Student: The target is an ester cyclase from Acetobacteraceae: MSPAEEANAAAIRAFYAELWEQGDLSRLPALMHEEVAFQGTFGQVMRGHDAFAAYVRSVRLAFSEYRCDVRDLLAQDDRVAARVGFSGRHEAGPFLDFPPTGRNLTWEGVGFFRLEAGRIRHLWVMGDMLGLLGQLKG

The starting nanobody is: QWQLVESGGGLVQAGGSLRLSCTASGFPVRNSVNGWYRQTAGNEREWVAFIDIFGRPVYADSVKGRFTISRDNAKNTVYLQMNSLKPEDTAVYYCATDDEEDDGKLSWGQGTPVTVSS

Predicted starting complex, target first:
């Protein structure tokens, strides 16, 4: 990997560790462009730091003991792809149109990132929705 | 200063309707998960409804089809329309939202009492 590709890979690892697992949203401006666009599995495209921060808070409200673990990562040019494992107990907020279920959930997802000057400009994610719905329904 | 203020509670006959309001100051409701809980004496607060950051509602089974949560971003207000009220809906109703300062926690209003008489 080039030095730039290594830096992009490190930025995506920090994105999952710092913003998601640690919930440290103060790191958001260092990791994401002001005009970041992001899209989830069923997703409307959302834009900007405020929308992304709100999304992170909503997921972290839903889950106690929230963890995410980068299981595979490829960086090339200005792109990074990551396969990520997630877990948590669905305890307090809504998730995928379900009220708090009290269940321990585990799932995987894939993120495709494009970076500009070392910060995320575009993010597309897809999660294992069938596996998640099966767990939420019991 | 950050606040949630509930209003609209009161005494109503069974089969009647009430509209609860929760007005936020110090932060926009559009960037938060917002919800309503209720509590009877001697019991824990029970979840009633949520509206997520995308505007999608989720309801407890006991109120589905009778209660509607909605959000007016211009007024920075969340509503709970309660129709076909039953005596078992009698409770103190609390507005709740995710707390920017206390990650993973809800912050609460002071509550508005609702009494449904037979």
């Amino acid at each position: 990997m080039s030095p730039a590709e290594e830096a992009n890979a490190a930025a995506i690892r920090a994105f999952y560790a710092e913003l998601w697992e640690q919930g440290d949203l103060s790191r958001l401006p260092a990791l994401m462009h002001e005009e970041v666009a992001f899209q989830g599995t069923f997703g409307q495209v959302m834009r900007g730091h405020d929308a992304f921060a709100a999304y992170v808070r909503s997921v972290r409200l839903a889950f106690s003991e929230y963890r995410c673990d980068v299981r595979d990562l490829l960086a090339q040019d200005d792109r990074v792809a990551a396969r990520v494992g997630f877990s948590g107990r669905h305890e307090a907020g809504p998730f995928l149109d379900f009220p708090p279920t009290g269940r321990n959930l585990t799932w995987e997802g894939v993120g495709f990132f494009r970076l500009e000057a070392g910060r995320i400009r575009h993010l597309w994610v897809m999660g294992d929705m069938l596996g998640l719905l099966g767990q939420l329904k019991g | 200063q950050w606040q949630l203020v509930e209003s609209g509670g009161g005494l109503v006959q069974a089969g009647g309707s009430l509209r609860l309001s929760c007005t936020a100051s110090g932060f926009p409701v559009r960037n938060s998960v917002n919800g309503w809980y209720r509590q009877t004496a001697g019991n824990e607060r029970e979840w009633v409804a949520f509206i997520d950051i995308f505007g999608r509602p989720v309801y407890a089974d006991s109120v589905k089809g009778r209660f509607t949560i909605s959000r007016d971003n211009a007024k920075n207000t969340v509503y709970l329309q309660m129709n076909s009220l039953k005596p078992e809906d009698t409770a103190v109703y609390y507005c709740a939202t995710d707390d920017e300062e206390d990650d993973g926690k809800l912050s609460w209003g002071q509550g508005t009492p609702v009494t449904v008489s037979s």

Tutor: Every structure and binding outcome we discuss is a computational prediction rather than a measurement.

Student: Numbering each chain sequentially, would you expect p.Glu100Asp/p.Lys105Ala to help this binder engage the target?

Tutor: No, it should greatly hinder engagement. In the binder's CDR3, Glu100 lies against target Arg57 and forms a salt bridge with it, while Lys105 grazes target Leu61. The variant cannot be placed confidently. Aspartate may be too short, but either swap could be responsible.

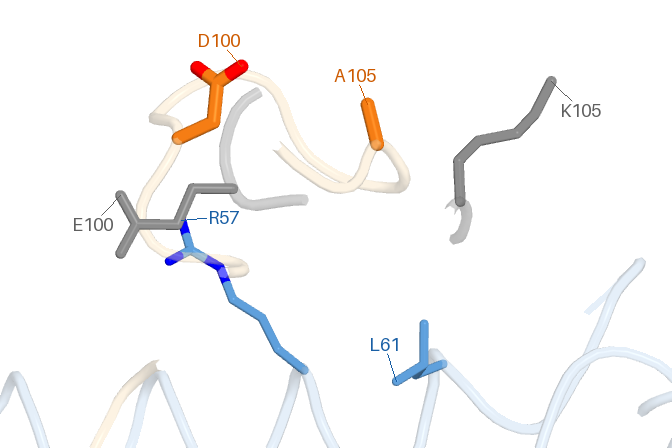
The p.Glu100Asp/p.Lys105Ala swaps, with old side chains gray, new ones orange, and target Arg57 and Leu61 blue. Dashes in these pictures mark polar contacts in a single prediction; the discussion ignores those that don't recur across predictions.

Student: Does p.Val58Met do anything to binding at all?

Tutor: Yes, it weakens predicted binding sharply. Val58 in CDR2 rests on the target loop at Asp97, Phe98 and Pro99. With methionine, no reliable pose emerges, perhaps because its longer chain fits poorly there.

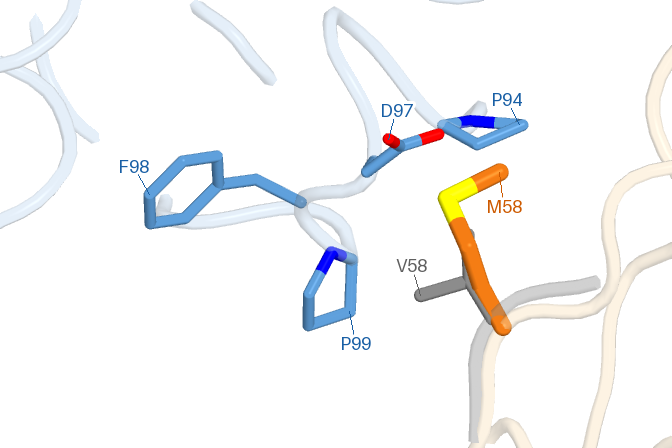
The p.Val58Met variant laid onto the earlier pose, near target Asp97, Phe98 and Pro99.

Student: Does p.Asn31Leu/p.Ser32His make it bind better?

Tutor: Yes, predicted binding goes up, and both swaps enter the running best. In CDR1, Leu31 keeps the backbone hydrogen bond to target Arg57 and adds packing on target Asp50 and Ala54. His32 brushes Arg57, where serine had no steady contact. Fuller coverage of this helix probably helps, though the trial doesn't separate the swaps.

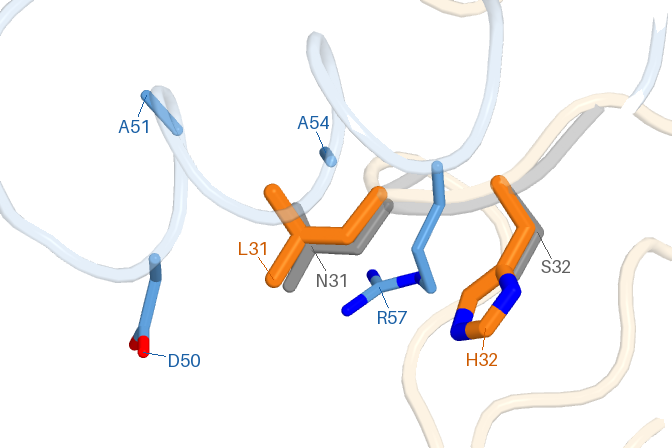
The p.Asn31Leu/p.Ser32His swaps beside target Asp50, Ala54 and Arg57.

Student: Would you expect p.Phe50Asp to help?

Tutor: No, it should hinder engagement severely. The binder's Phe50 covers target Gly93, Pro94 and Pro100, and aspartate leaves the pose uncertain. A charge is probably unwelcome against those nonpolar proline rings.

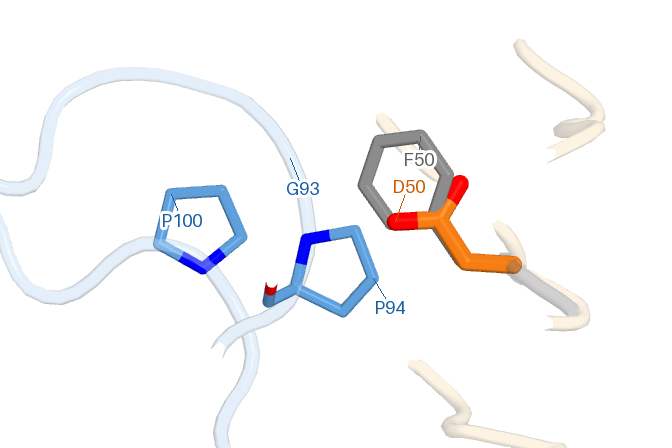
The p.Phe50Asp variant laid onto the earlier pose, near target Gly93, Pro94 and Pro100.

Student: Does p.Phe50Val affect binding?

Tutor: Yes, it is predicted to weaken it greatly. Valine still touches target Pro94 but loses Gly93 and Pro100, suggesting that this position needs reach as well as hydrophobicity.

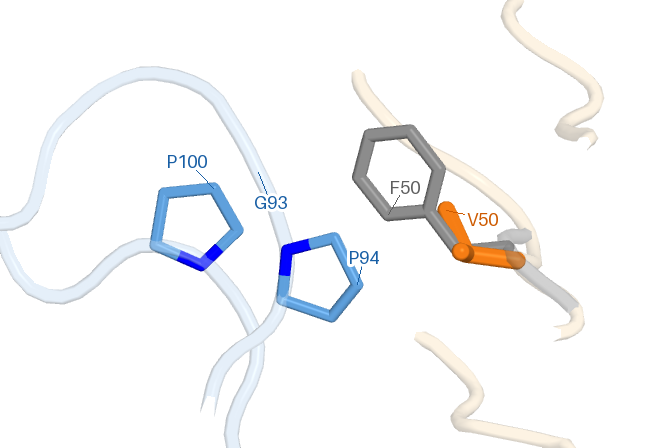
The p.Phe50Val swap beside target Gly93, Pro94 and Pro100.

Student: Does p.Phe50Leu improve binding?

Tutor: No, predicted binding stays about the same. Leucine keeps target Gly93, Pro94 and Pro100, and the binder's framework Trp47 gains contact with Pro100. A large enough aliphatic side chain can apparently replace the ring. The running best keeps Phe50.

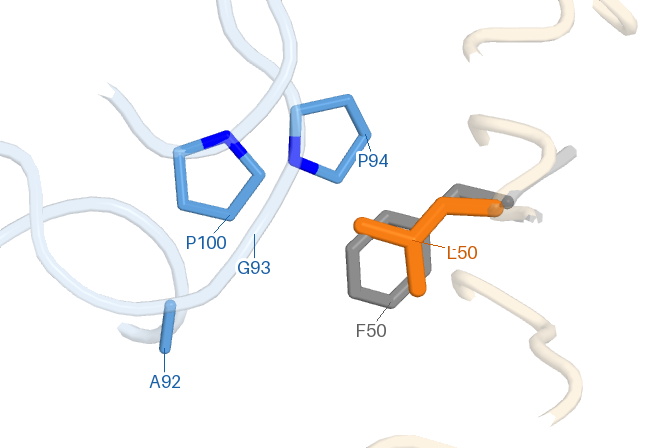
The p.Phe50Leu swap beside target Gly93, Pro94 and Pro100.

Student: Should p.Asp98Ser help engagement?

Tutor: No, it should hinder it. Asp98 in CDR3 forms a salt bridge with target Arg57 and touches target Leu61. Serine merely lies against Arg57, so the missing charge is a likely cost. Elsewhere in the binder, His32 gains packing on Arg57, Glu100 loses it, and Phe54 leaves target Tyr55.

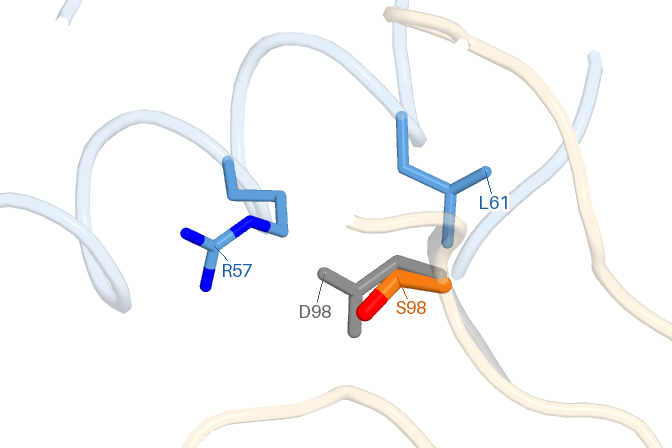
The p.Asp98Ser swap beside target Arg57 and Leu61.

Student: Does p.Asp98Thr/p.Asp103Tyr do anything to binding?

Tutor: Not really, it's predicted to be neutral, and neither swap is kept. Binder Thr98 contacts target Arg57 and Leu61 without the salt bridge. Binder Tyr103 gives up aspartate's bridge to target Arg60 but still leans on it, and reaches target Gly23 and Leu25. Other contacts shift too, so gains and losses may cancel.

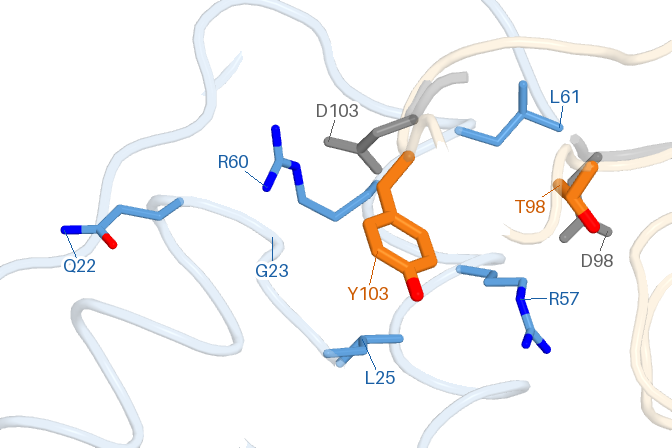
The p.Asp98Thr/p.Asp103Tyr swaps among target Gly23, Leu25, Arg57, Arg60 and Leu61.

Student: Does p.Gly104Ile make it bind better?

Tutor: No, it is predicted to bind far worse, with no dependable pose. The binder's Gly104 only skims target Arg60 and Leu61. Isoleucine may crowd that helix, or prevent a CDR3 bend that glycine allows.

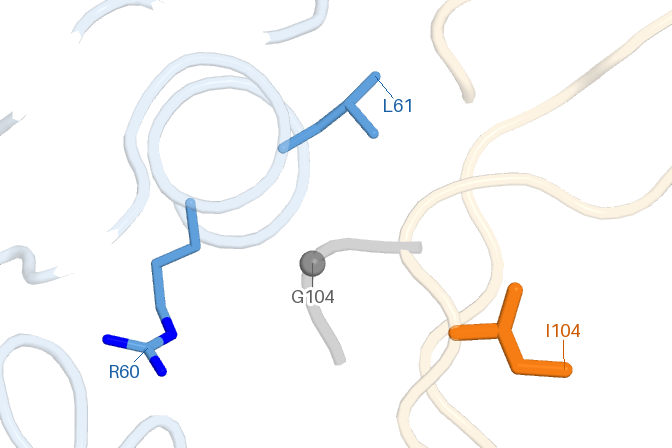
The p.Gly104Ile variant laid onto the earlier pose, near target Arg60 and Leu61.

Student: Would you expect p.Asp98Val to help?

Tutor: No, it should hinder engagement badly, and the binder's placement becomes uncertain. Valine cannot pair with target Arg57 as aspartate does. Serine also lacks the charge yet costs less, so losing polarity altogether may add to the damage.

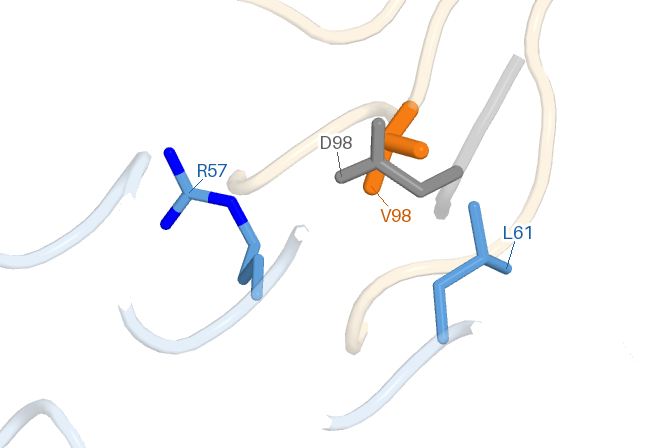
The p.Asp98Val swap beside target Arg57 and Leu61.

Student: Does p.Val33His/p.Leu106Tyr change binding?

Tutor: Yes, it weakens predicted binding drastically. The binder's Val33 nestles among target Ser58, Leu61 and Pro94, and its Leu106 also meets Leu61. The variant has no convincing pose. Histidine may overfill valine's space, but this trial cannot assign blame.

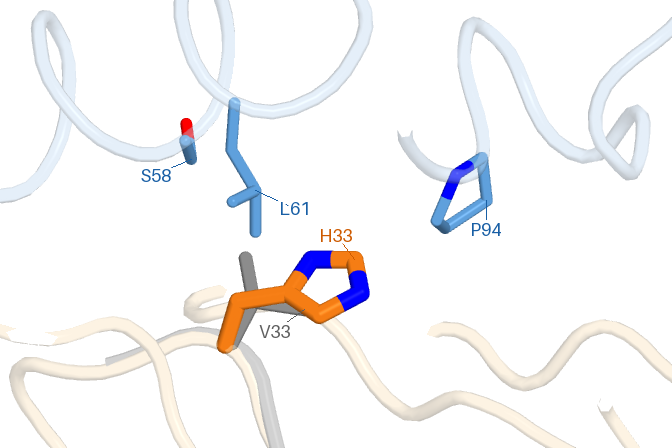
The p.Val33His swap beside target Ser58, Leu61 and Pro94.

Student: Does p.Leu106Trp give better binding?

Tutor: Yes, modelled binding goes up, and Trp106 joins the running best. It keeps the contact with target Leu61 and adds a hydrogen bond to the backbone of target Ala92, although binder Phe50 loses target Gly93. The broad indole, with its NH donor, seems to suit this spot between helix and loop.

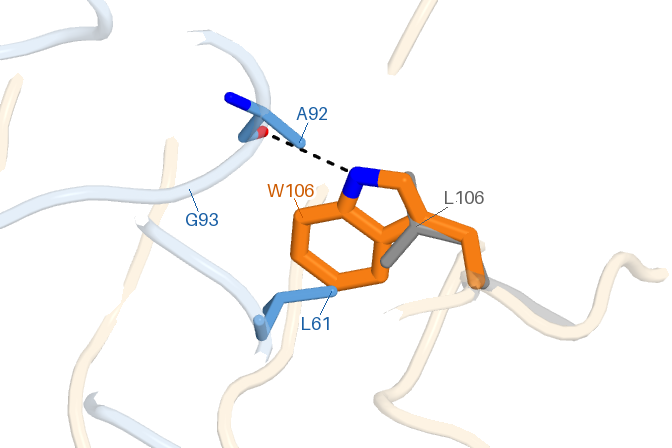
The p.Leu106Trp swap beside target Leu61, Ala92 and Gly93.

Student: Would p.Ile53Tyr help the binder engage?

Tutor: No, it should be a major hindrance. Ile53 in CDR2 sits against target Ala54 and Tyr55. Tyrosine keeps Ala54 but trades Tyr55 for target Met46, possibly because its ring cannot fit where isoleucine does.

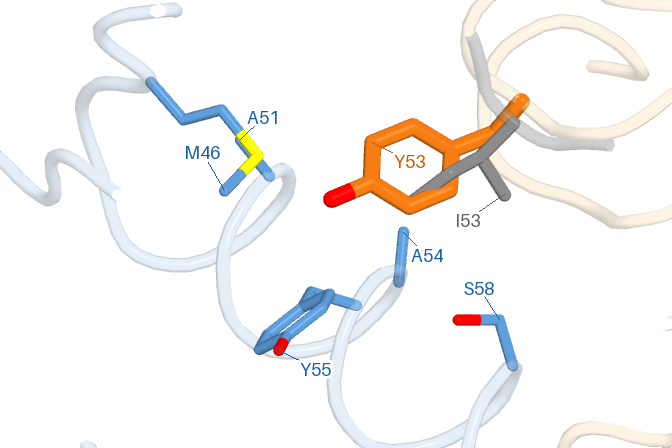
The p.Ile53Tyr swap beside target Met46, Ala54 and Tyr55.

Student: Does p.Leu31Asp have any effect?

Tutor: Yes, it weakens predicted binding. The backbone hydrogen bond to target Arg57 survives, but packing on target Asp50 and Ala54 disappears. Asp50 may also repel the new negative charge.

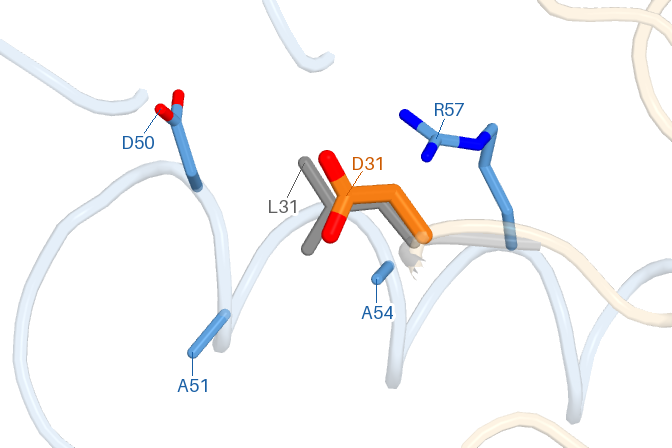
The p.Leu31Asp swap beside target Asp50, Ala54 and Arg57.

Student: Does p.Leu31Tyr make it bind better?

Tutor: No, it is expected to bind worse. Tyrosine retains leucine's contacts and even adds target Ala51, so the contacts don't explain the drop.

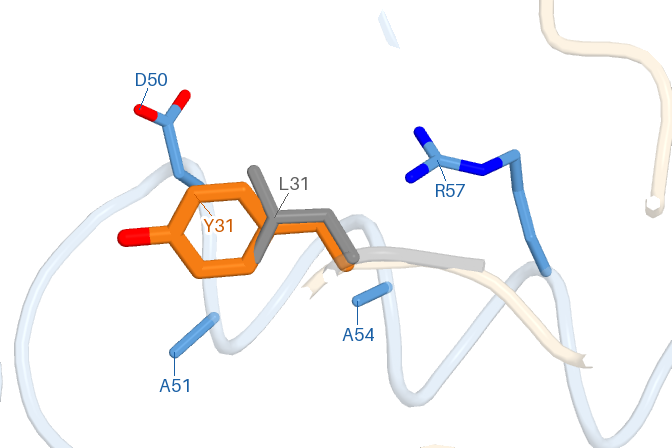
The p.Leu31Tyr swap beside target Asp50, Ala51, Ala54 and Arg57.

Student: Would you expect p.Val58Leu to help?

Tutor: No, predicted engagement seems unaffected, so Val58 stays. Leucine adds target Phe98 to valine's current partners, Asp97 and Pro99, while binder Trp106 loses its hydrogen bond to target Ala92. Given methionine's result, this site may prefer branched side chains.

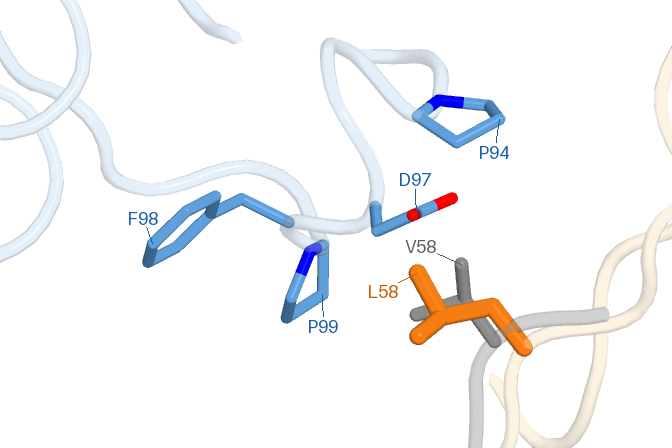
The p.Val58Leu swap beside target Asp97, Phe98 and Pro99.

Student: Does p.Asp103Val do anything to binding?

Tutor: Yes, it strengthens predicted binding, and Val103 enters the running best. It loses the salt bridge to target Arg60 but stays against that residue and picks up target Leu25, which plausibly suits a nonpolar neighbor. Binder Glu100 lets go of target Arg57, while binder His32 and Asp98 settle against it, and binder Arg56 meets target Asp97.

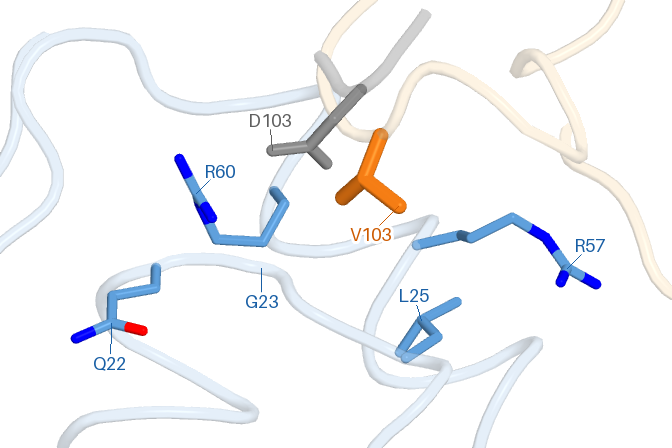
The p.Asp103Val swap beside target Leu25, Arg57 and Arg60.

Student: Which design ranks highest overall?

Tutor: The one carrying p.Asn31Leu/p.Ser32His/p.Asp103Val/p.Leu106Trp. It has a confidently modelled interface and is predicted to bind far better than the start. Its sequence is: QWQLVESGGGLVQAGGSLRLSCTASGFPVRLHVNGWYRQTAGNEREWVAFIDIFGRPVYADSVKGRFTISRDNAKNTVYLQMNSLKPEDTAVYYCATDDEEDVGKWSWGQGTPVTVSS

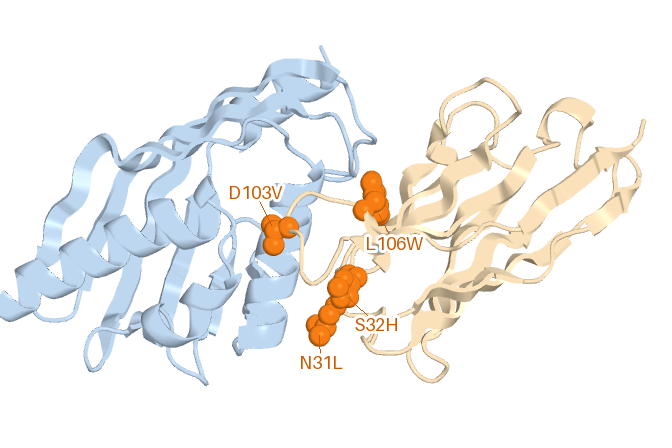
The final complex, with the target pale blue, the binder pale orange, and side chains that differ from the start as orange spheres.

Student: So what does this target want from a binder?

Tutor: The predictions favor well-sized nonpolar side chains around a key charge pair, binder Asp98 with target Arg57. Along the target helix from Asp50 to Leu61, they favor the binder's Leu31, introduced alongside His32, and Ile53. In CDR3, Val103 reaches target Leu25 and outranks a salt-bridging aspartate, while bulky Trp106 spans target Leu61 and Ala92. Binder Val33 links the helix to the target's proline-rich loop. Against that loop, beside binder Trp47, they favor phenylalanine or leucine at binder position 50 and valine or leucine at 58.

On the binder, they disfavor aspartate or valine at 50, aspartate or tyrosine at 31, tyrosine at 53, methionine at 58, serine or valine at 98, and isoleucine in place of Gly104. They also argue against p.Glu100Asp/p.Lys105Ala and p.Val33His/p.Leu106Tyr, though only as pairs.